Scientist: The target is a DUF2384 domain-containing protein from Chromatiaceae. The site combines helical surface with neighbouring loops, and the binder is a helical miniprotein of 86 residues.

Target sequence: MTAQPRLFSPKVLPMAPGAQPPGSQGDGVLEQLGLPAERAELVAEIRLGFPVVVVERLVNALQLPQHLLLRIARIAPATLARRRRTPDARLSPDESDRLYQIASTFRNAVALFEGDAAAAAGWLKEPAKALGGVAPIELLDTGAGAAEVSDLIGRLEHGVYA

Starting binder sequence: SEELMEELLELYLKFLKIWRRYQEMARRRRARGEPDPEREKKAEKLARLMKSLYEAMKQFSDEELKEVIELAKIIIEMGKELAKED

Co-folded model of the target and the binder:
Amino acid sequence: MTAQPRLFSPKVLPMAPGAQPPGSQGDGVLEQLGLPAERAELVAEIRLGFPVVVVERLVNALQLPQHLLLRIARIAPATLARRRRTPDARLSPDESDRLYQIASTFRNAVALFEGDAAAAAGWLKEPAKALGGVAPIELLDTGAGAAEVSDLIGRLEHGVYA
Amino acid sequence: SEELMEELLELYLKFLKIWRRYQEMARRRRARGEPDPEREKKAEKLARLMKSLYEAMKQFSDEELKEVIELAKIIIEMGKELAKED
Repeated sequence: MTAQPRLFSPKVLPMAPGAQPPGSQGDGVLEQLGLPAERAELVAEIRLGFPVVVVERLVNALQLPQHLLLRIARIAPATLARRRRTPDARLSPDESDRLYQIASTFRNAVALFEGDAAAAAGWLKEPAKALGGVAPIELLDTGAGAAEVSDLIGRLEHGVYA
Repeated sequence: SEELMEELLELYLKFLKIWRRYQEMARRRRARGEPDPEREKKAEKLARLMKSLYEAMKQFSDEELKEVIELAKIIIEMGKELAKED
């Protein structure tokens, strides 16, 4: 009887007793940021400028250092600090559009990981061979880079056929 | 190596689609009054194992990654079996 797998070598046996299953479905990334889900309302919010708190919420959702998110979104730290001191301050429309680009890419990555936001955030931060050794999050500072990441997500979503 | 880790990523993403199919099947069974707690326990153990392998992938040597990849393929086949409606 030789059908037994060789794969369960003691050297490879994972230490998994505290591991959790893949995360639950999460289709409310924009809601978690306090942003409207309807497209017309979202476009209006971008044109008005997102509330400054969206920065902190996105930092938390992506599990990023704030300085990295600000660099990618091209938000000057001194400008952000000044706005935080002003009641009801908002980001510029351009800053908000860049944050939306990051947030929408994150939403697509969460969908790729079937709702596991922590796994999606982790993947966004890891260098990817398909992107020339650059982490997906690093490409989100331009529309062209975001399009490249969106294309990669699409390929991975359908890559079972590749 | 990056090549082996990319292979494990693709297997993990494939497993996640099987896991979602399983969850949909299990939800339908519960809605019919026909839950299967033993299958649910087994499926959850496989999902935890697969996730832990993926999350730990950088900690494996290349030799260990090759073994993990073969284990992941077995987990996928077991998951497909658990996800069958019959």

How do the two fit together?

Colleague: The binder's first helix lies across the target's Leu112, Phe113, Trp123 and Leu156, with its second helix alongside. All the structures and binding outcomes here are computed predictions, not measurements. Each mutant is compared with the baseline, the best design up to that point.

Scientist: What happens with Lys17 to Arg, in the binder's first helix?

Colleague: Predicted affinity increases, and this mutant becomes the baseline. Lysine forms salt bridges with the target's Glu114 and Glu157. Arginine keeps only the first in this model, but also rests against target Glu114 and Val160 and hydrogen-bonds to the backbone of Leu112. Its broad guanidinium group probably lets it serve a carboxylate and a backbone carbonyl at once.

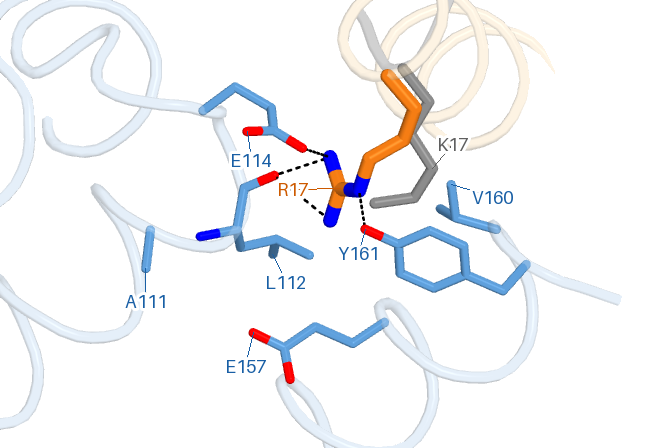
Lys17 to Arg, with the old side chain gray, the new one orange and target residues, including Leu112, Glu114, Glu157 and Val160, blue. Only one of the repeated predictions is pictured each time, with dashes for its possible hydrogen bonds; only those that persist from model to model count as bonds in the text.

Scientist: And Arg48 to Lys, in the second helix?

Colleague: Predicted affinity is essentially unchanged, so the baseline keeps arginine. Both side chains lie against the target's Ala19, Gln20 and Pro21, which suggests that either long, basic residue can do the job.

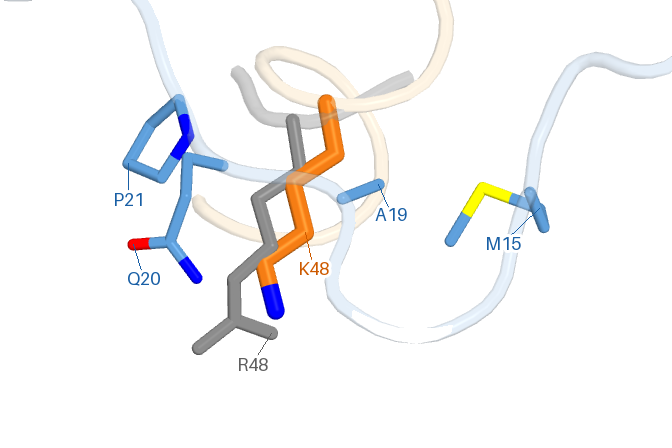
Arg48 to Lys, beside target Ala19, Gln20 and Pro21.

Scientist: What about Tyr54 to Phe, on the same helix?

Colleague: That is expected to hurt badly, and tyrosine stays. Its ring sits against the target's Phe113, whereas the mutant cannot be placed reliably on the target. Only a hydroxyl is removed, so that group seems to matter, though the contacts don't show why.

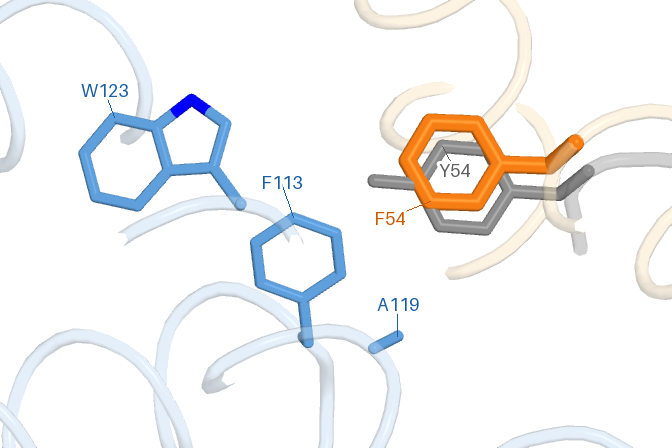
Tyr54 to Phe, with target Phe113, Ala119 and Trp123.

Scientist: How does Leu13 to Trp fare, in the first helix?

Colleague: Predicted affinity decreases sharply, and the mutation is dropped. Leucine nestles among the target's Leu112, Phe113 and Leu156. With tryptophan, no convincing binding arrangement emerges. The likely reason is that an indole is too large for the space between those hydrophobic side chains.

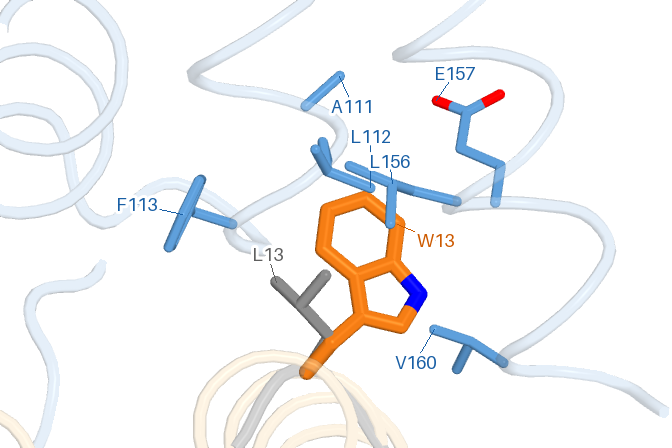
Leu13 to Trp, laid onto the earlier design's pose, among target Leu112, Phe113, Leu156 and Val160.

Scientist: Near the binder's amino terminus, what does Glu2 to Leu do?

Colleague: It is expected to help a great deal, and it joins Arg17 in the baseline. Glutamate only grazes the target's Lys129, while leucine settles against both Pro127 and Lys129. A proline ring and a lysine's hydrocarbon stem offer nonpolar surface, and covering it apparently outweighs the loss of a salt bridge between binder Glu3 and target Lys129.

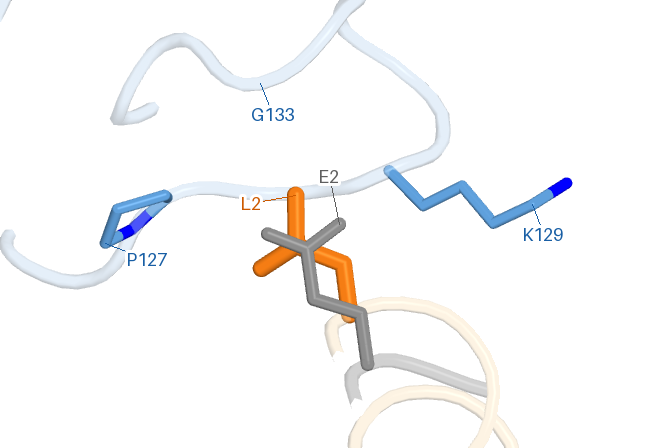
Glu2 to Leu, near target Pro127, Lys129 and Gly133.

Scientist: Further along that helix, what about Glu10 to Gln?

Colleague: There is a large decrease in predicted affinity, so glutamate remains. It makes only glancing contact with the target's Leu156 and Val160, and glutamine leans on Tyr161 instead. Elsewhere, binder Leu2 loses target Lys129, binder Leu13 loses target Val160, and binder Arg17 gives up its backbone hydrogen bond. Perhaps the charge helps position the helix despite its light contact.

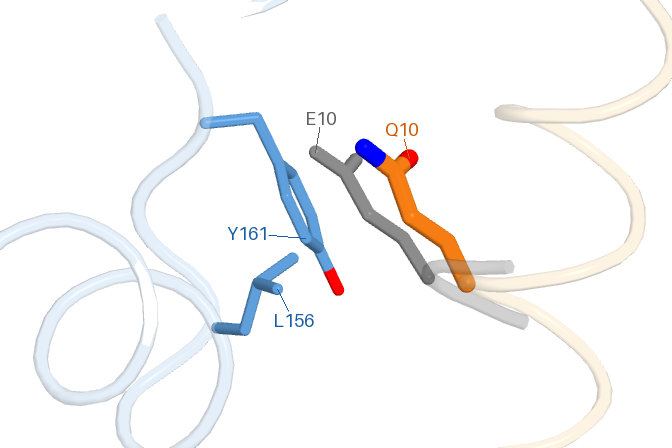
Glu10 to Gln, with target Leu156 and Tyr161.

Scientist: And Leu16 to Phe, also in the first helix?

Colleague: This mutation is expected to hurt severely and is not kept. Leucine fits against the target's Pro22, Phe113 and Glu114. The mutant has no dependable placement to inspect, but a rigid aromatic ring may crowd a spot that suits the smaller, branched side chain.

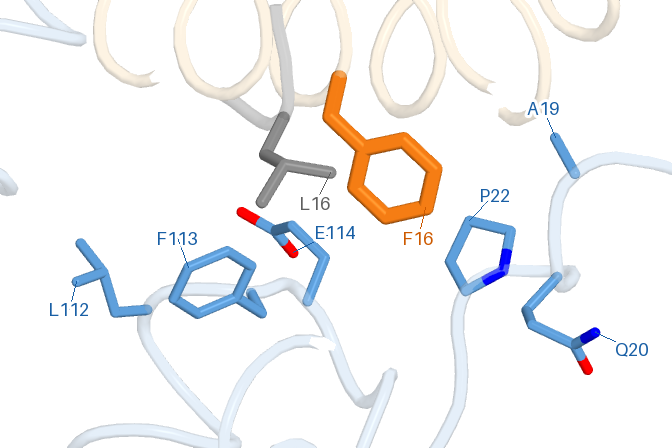
Leu16 to Phe, beside target Pro22, Phe113 and Glu114.

Scientist: With Leu2 now in the binder, what does Leu13 to Trp give?

Colleague: Again predicted affinity decreases steeply, and leucine stays. Here it touches the target's Val160 as well as Leu112, Phe113 and Leu156, while tryptophan leaves the complex uncertain. The same result in both backgrounds supports a local size limit.

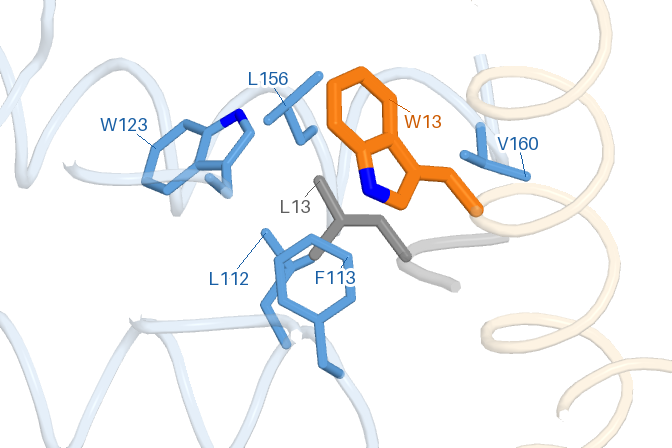
Leu13 to Trp, with target Leu112, Phe113, Trp123, Leu156 and Val160.

Scientist: And Arg48 to Lys on this baseline?

Colleague: It is expected to make no real difference, so arginine is retained. This time arginine hydrogen-bonds to the backbone of the target's Ala19. Lysine lacks that bond but still lies along target Ala19, Gln20 and Pro21, so the bond appears to be worth little.

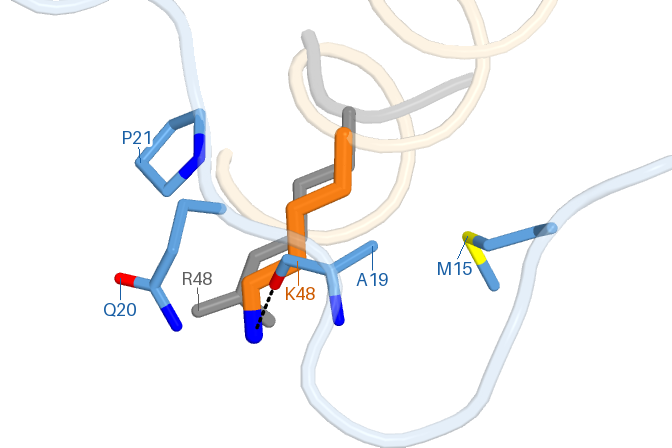
Arg48 to Lys, near target Met15, Ala19, Gln20 and Pro21.

Scientist: Back in the first helix, what comes of Leu9 to Tyr?

Colleague: A large decrease in predicted affinity, which leaves the baseline as it is. Leucine presses against the target's Phe113 and Trp123, and the tyrosine mutant finds no well-defined position. Those rings may leave too little room for a longer side chain, or offer no partner for its hydroxyl.

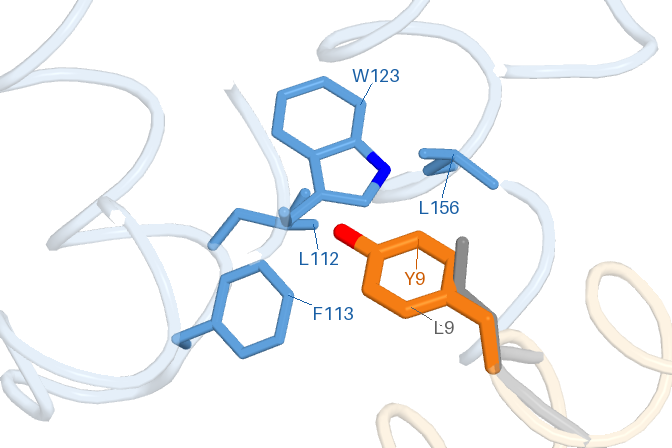
Leu9 to Tyr, laid onto the earlier design's pose, with target Leu112, Phe113, Trp123 and Leu156.

Scientist: What about the reversal, Arg17 to Lys?

Colleague: It is expected to hurt, so arginine carries on. In this background both residues form salt bridges with the target's Glu114 and Glu157, and both touch Val160. Lysine loses the hydrogen bond to the target's Leu112 backbone and the close packing against Glu114. That suggests arginine's advantage comes from its shape and hydrogen bonding, since the charge is the same.

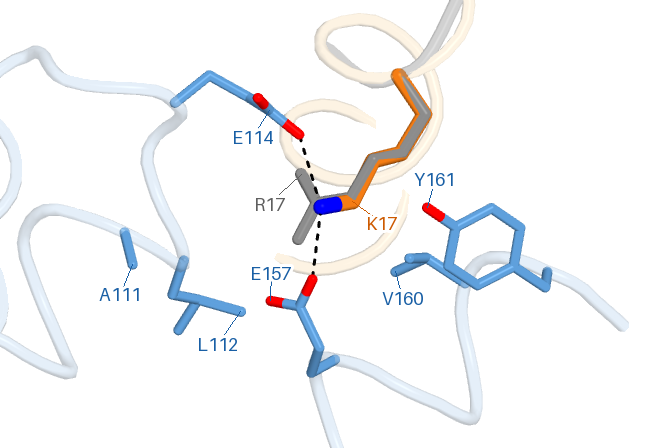
Arg17 to Lys, among target Leu112, Glu114, Glu157 and Val160.

Scientist: At the start of that helix, how does Leu2 to Phe compare?

Colleague: Predicted affinity decreases, and leucine is kept. Phenylalanine preserves the contacts with target Pro127 and Lys129 and adds Gly133, while binder Glu3 regains its salt bridge to Lys129. Those gains don't explain the result. Leucine may simply match the shape of this loop surface better than a flat ring does.

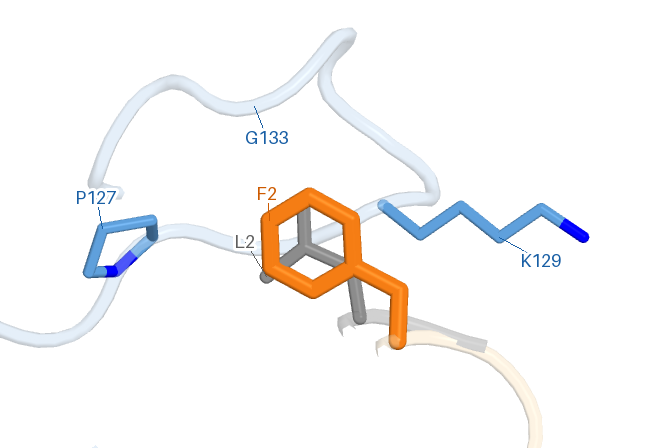
Leu2 to Phe, beside target Pro127, Lys129 and Gly133.

Scientist: What does Trp19 to Asn do, later in the first helix?

Colleague: Predicted affinity increases, making this mutant the baseline. Tryptophan lies against the target's Pro21 and Pro22, whereas asparagine has no lasting contact. The binder shifts, and its Glu6 gains a hydrogen bond to the backbone of target Ala130. Binder Leu16 leaves target Pro22, and binder Arg48 loses both its packing and its hydrogen bond with target Ala19. Removing the bulky ring may let the helix seat better on the rest of the site.

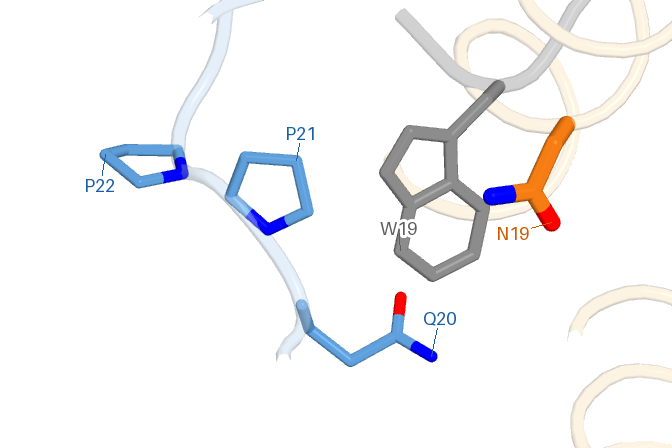
Trp19 to Asn, with target Gln20, Pro21 and Pro22.

Scientist: And Leu53 to Ile, in the second helix?

Colleague: That one is expected to hurt and is set aside. Neither residue touches the target consistently, yet the binder moves and its Lys51 meets target Phe8. The effect is presumably indirect: isoleucine branches close to the backbone, which suits helices less well and could alter the binder's own packing.

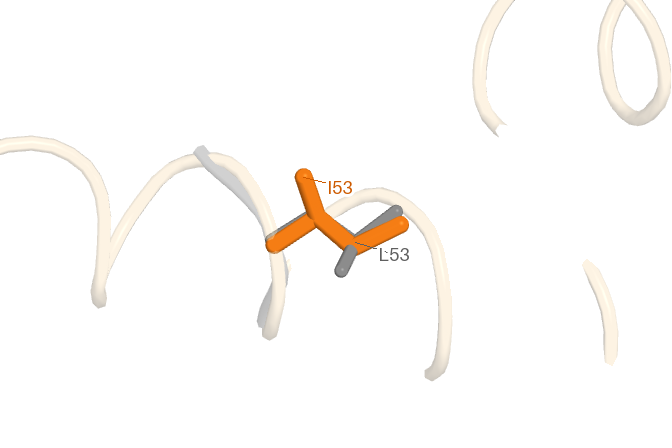
Leu53 to Ile, with the old binder laid onto the new pose and no target residue close enough to draw.

Scientist: What about Leu71 to His, in the third helix?

Colleague: Histidine decreases predicted affinity, so it is not adopted. Leucine makes no persistent contact with the target, and histidine just brushes its Pro10. The binder repositions, and its Glu6 loses the hydrogen bond to target Ala130. A polar ring here might disturb how the binder's helices fit together.

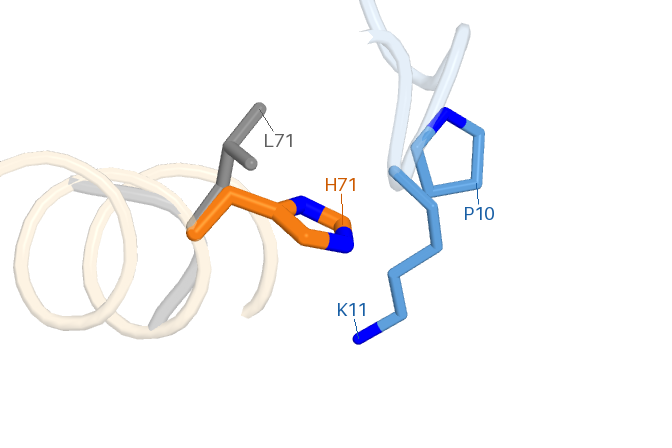
Leu71 to His, with the old binder laid onto the new pose, near target Pro10 and Lys11.

Scientist: Which design comes out best overall?

Colleague: The one combining Glu2 to Leu, Lys17 to Arg and Trp19 to Asn. Its predicted affinity is far higher than the starting binder's, and its interface is modelled with confidence.

Final binder sequence: SLELMEELLELYLKFLRINRRYQEMARRRRARGEPDPEREKKAEKLARLMKSLYEAMKQFSDEELKEVIELAKIIIEMGKELAKED

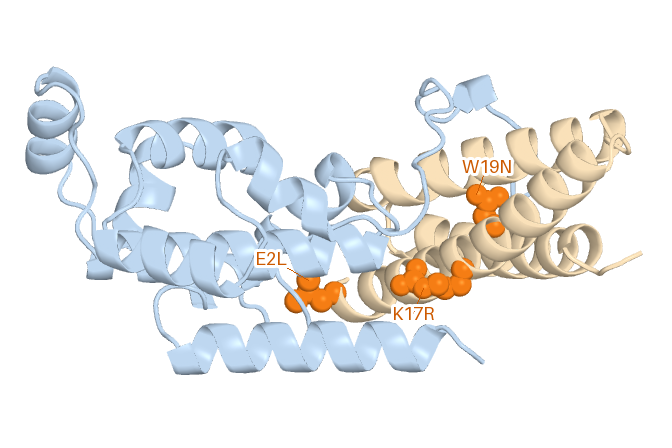
The whole final complex, with the target pale blue, the binder pale orange and the changed side chains Leu2, Arg17 and Asn19 as orange spheres.

Scientist: So what does this target want from a binder?

Colleague: The predictions favor a close hydrophobic fit around the target's Phe113, supplied by binder Leu9, Tyr12, Leu13, Leu16 and Tyr54. Leucine is strongly preferred to the aromatics tried at positions 9, 13 and 16, and tyrosine to phenylalanine at 54. At position 2, leucine suits the target's Pro127 and Lys129 better than glutamate or phenylalanine does.

Around that core, the favored design sets basic side chains against target acids. Binder Arg17 pairs with Glu114 and Glu157 and reaches the Leu112 backbone, while binder Arg20, Lys51 and Lys58 pair with Glu114, Asp116 and Glu126, respectively. Binder position 48 accepts arginine or lysine, and position 19 does better with small, polar asparagine than with tryptophan. The predictions also argue against glutamine at 10, isoleucine at 53 and histidine at 71, even though the residues they replace make little or no contact with the target.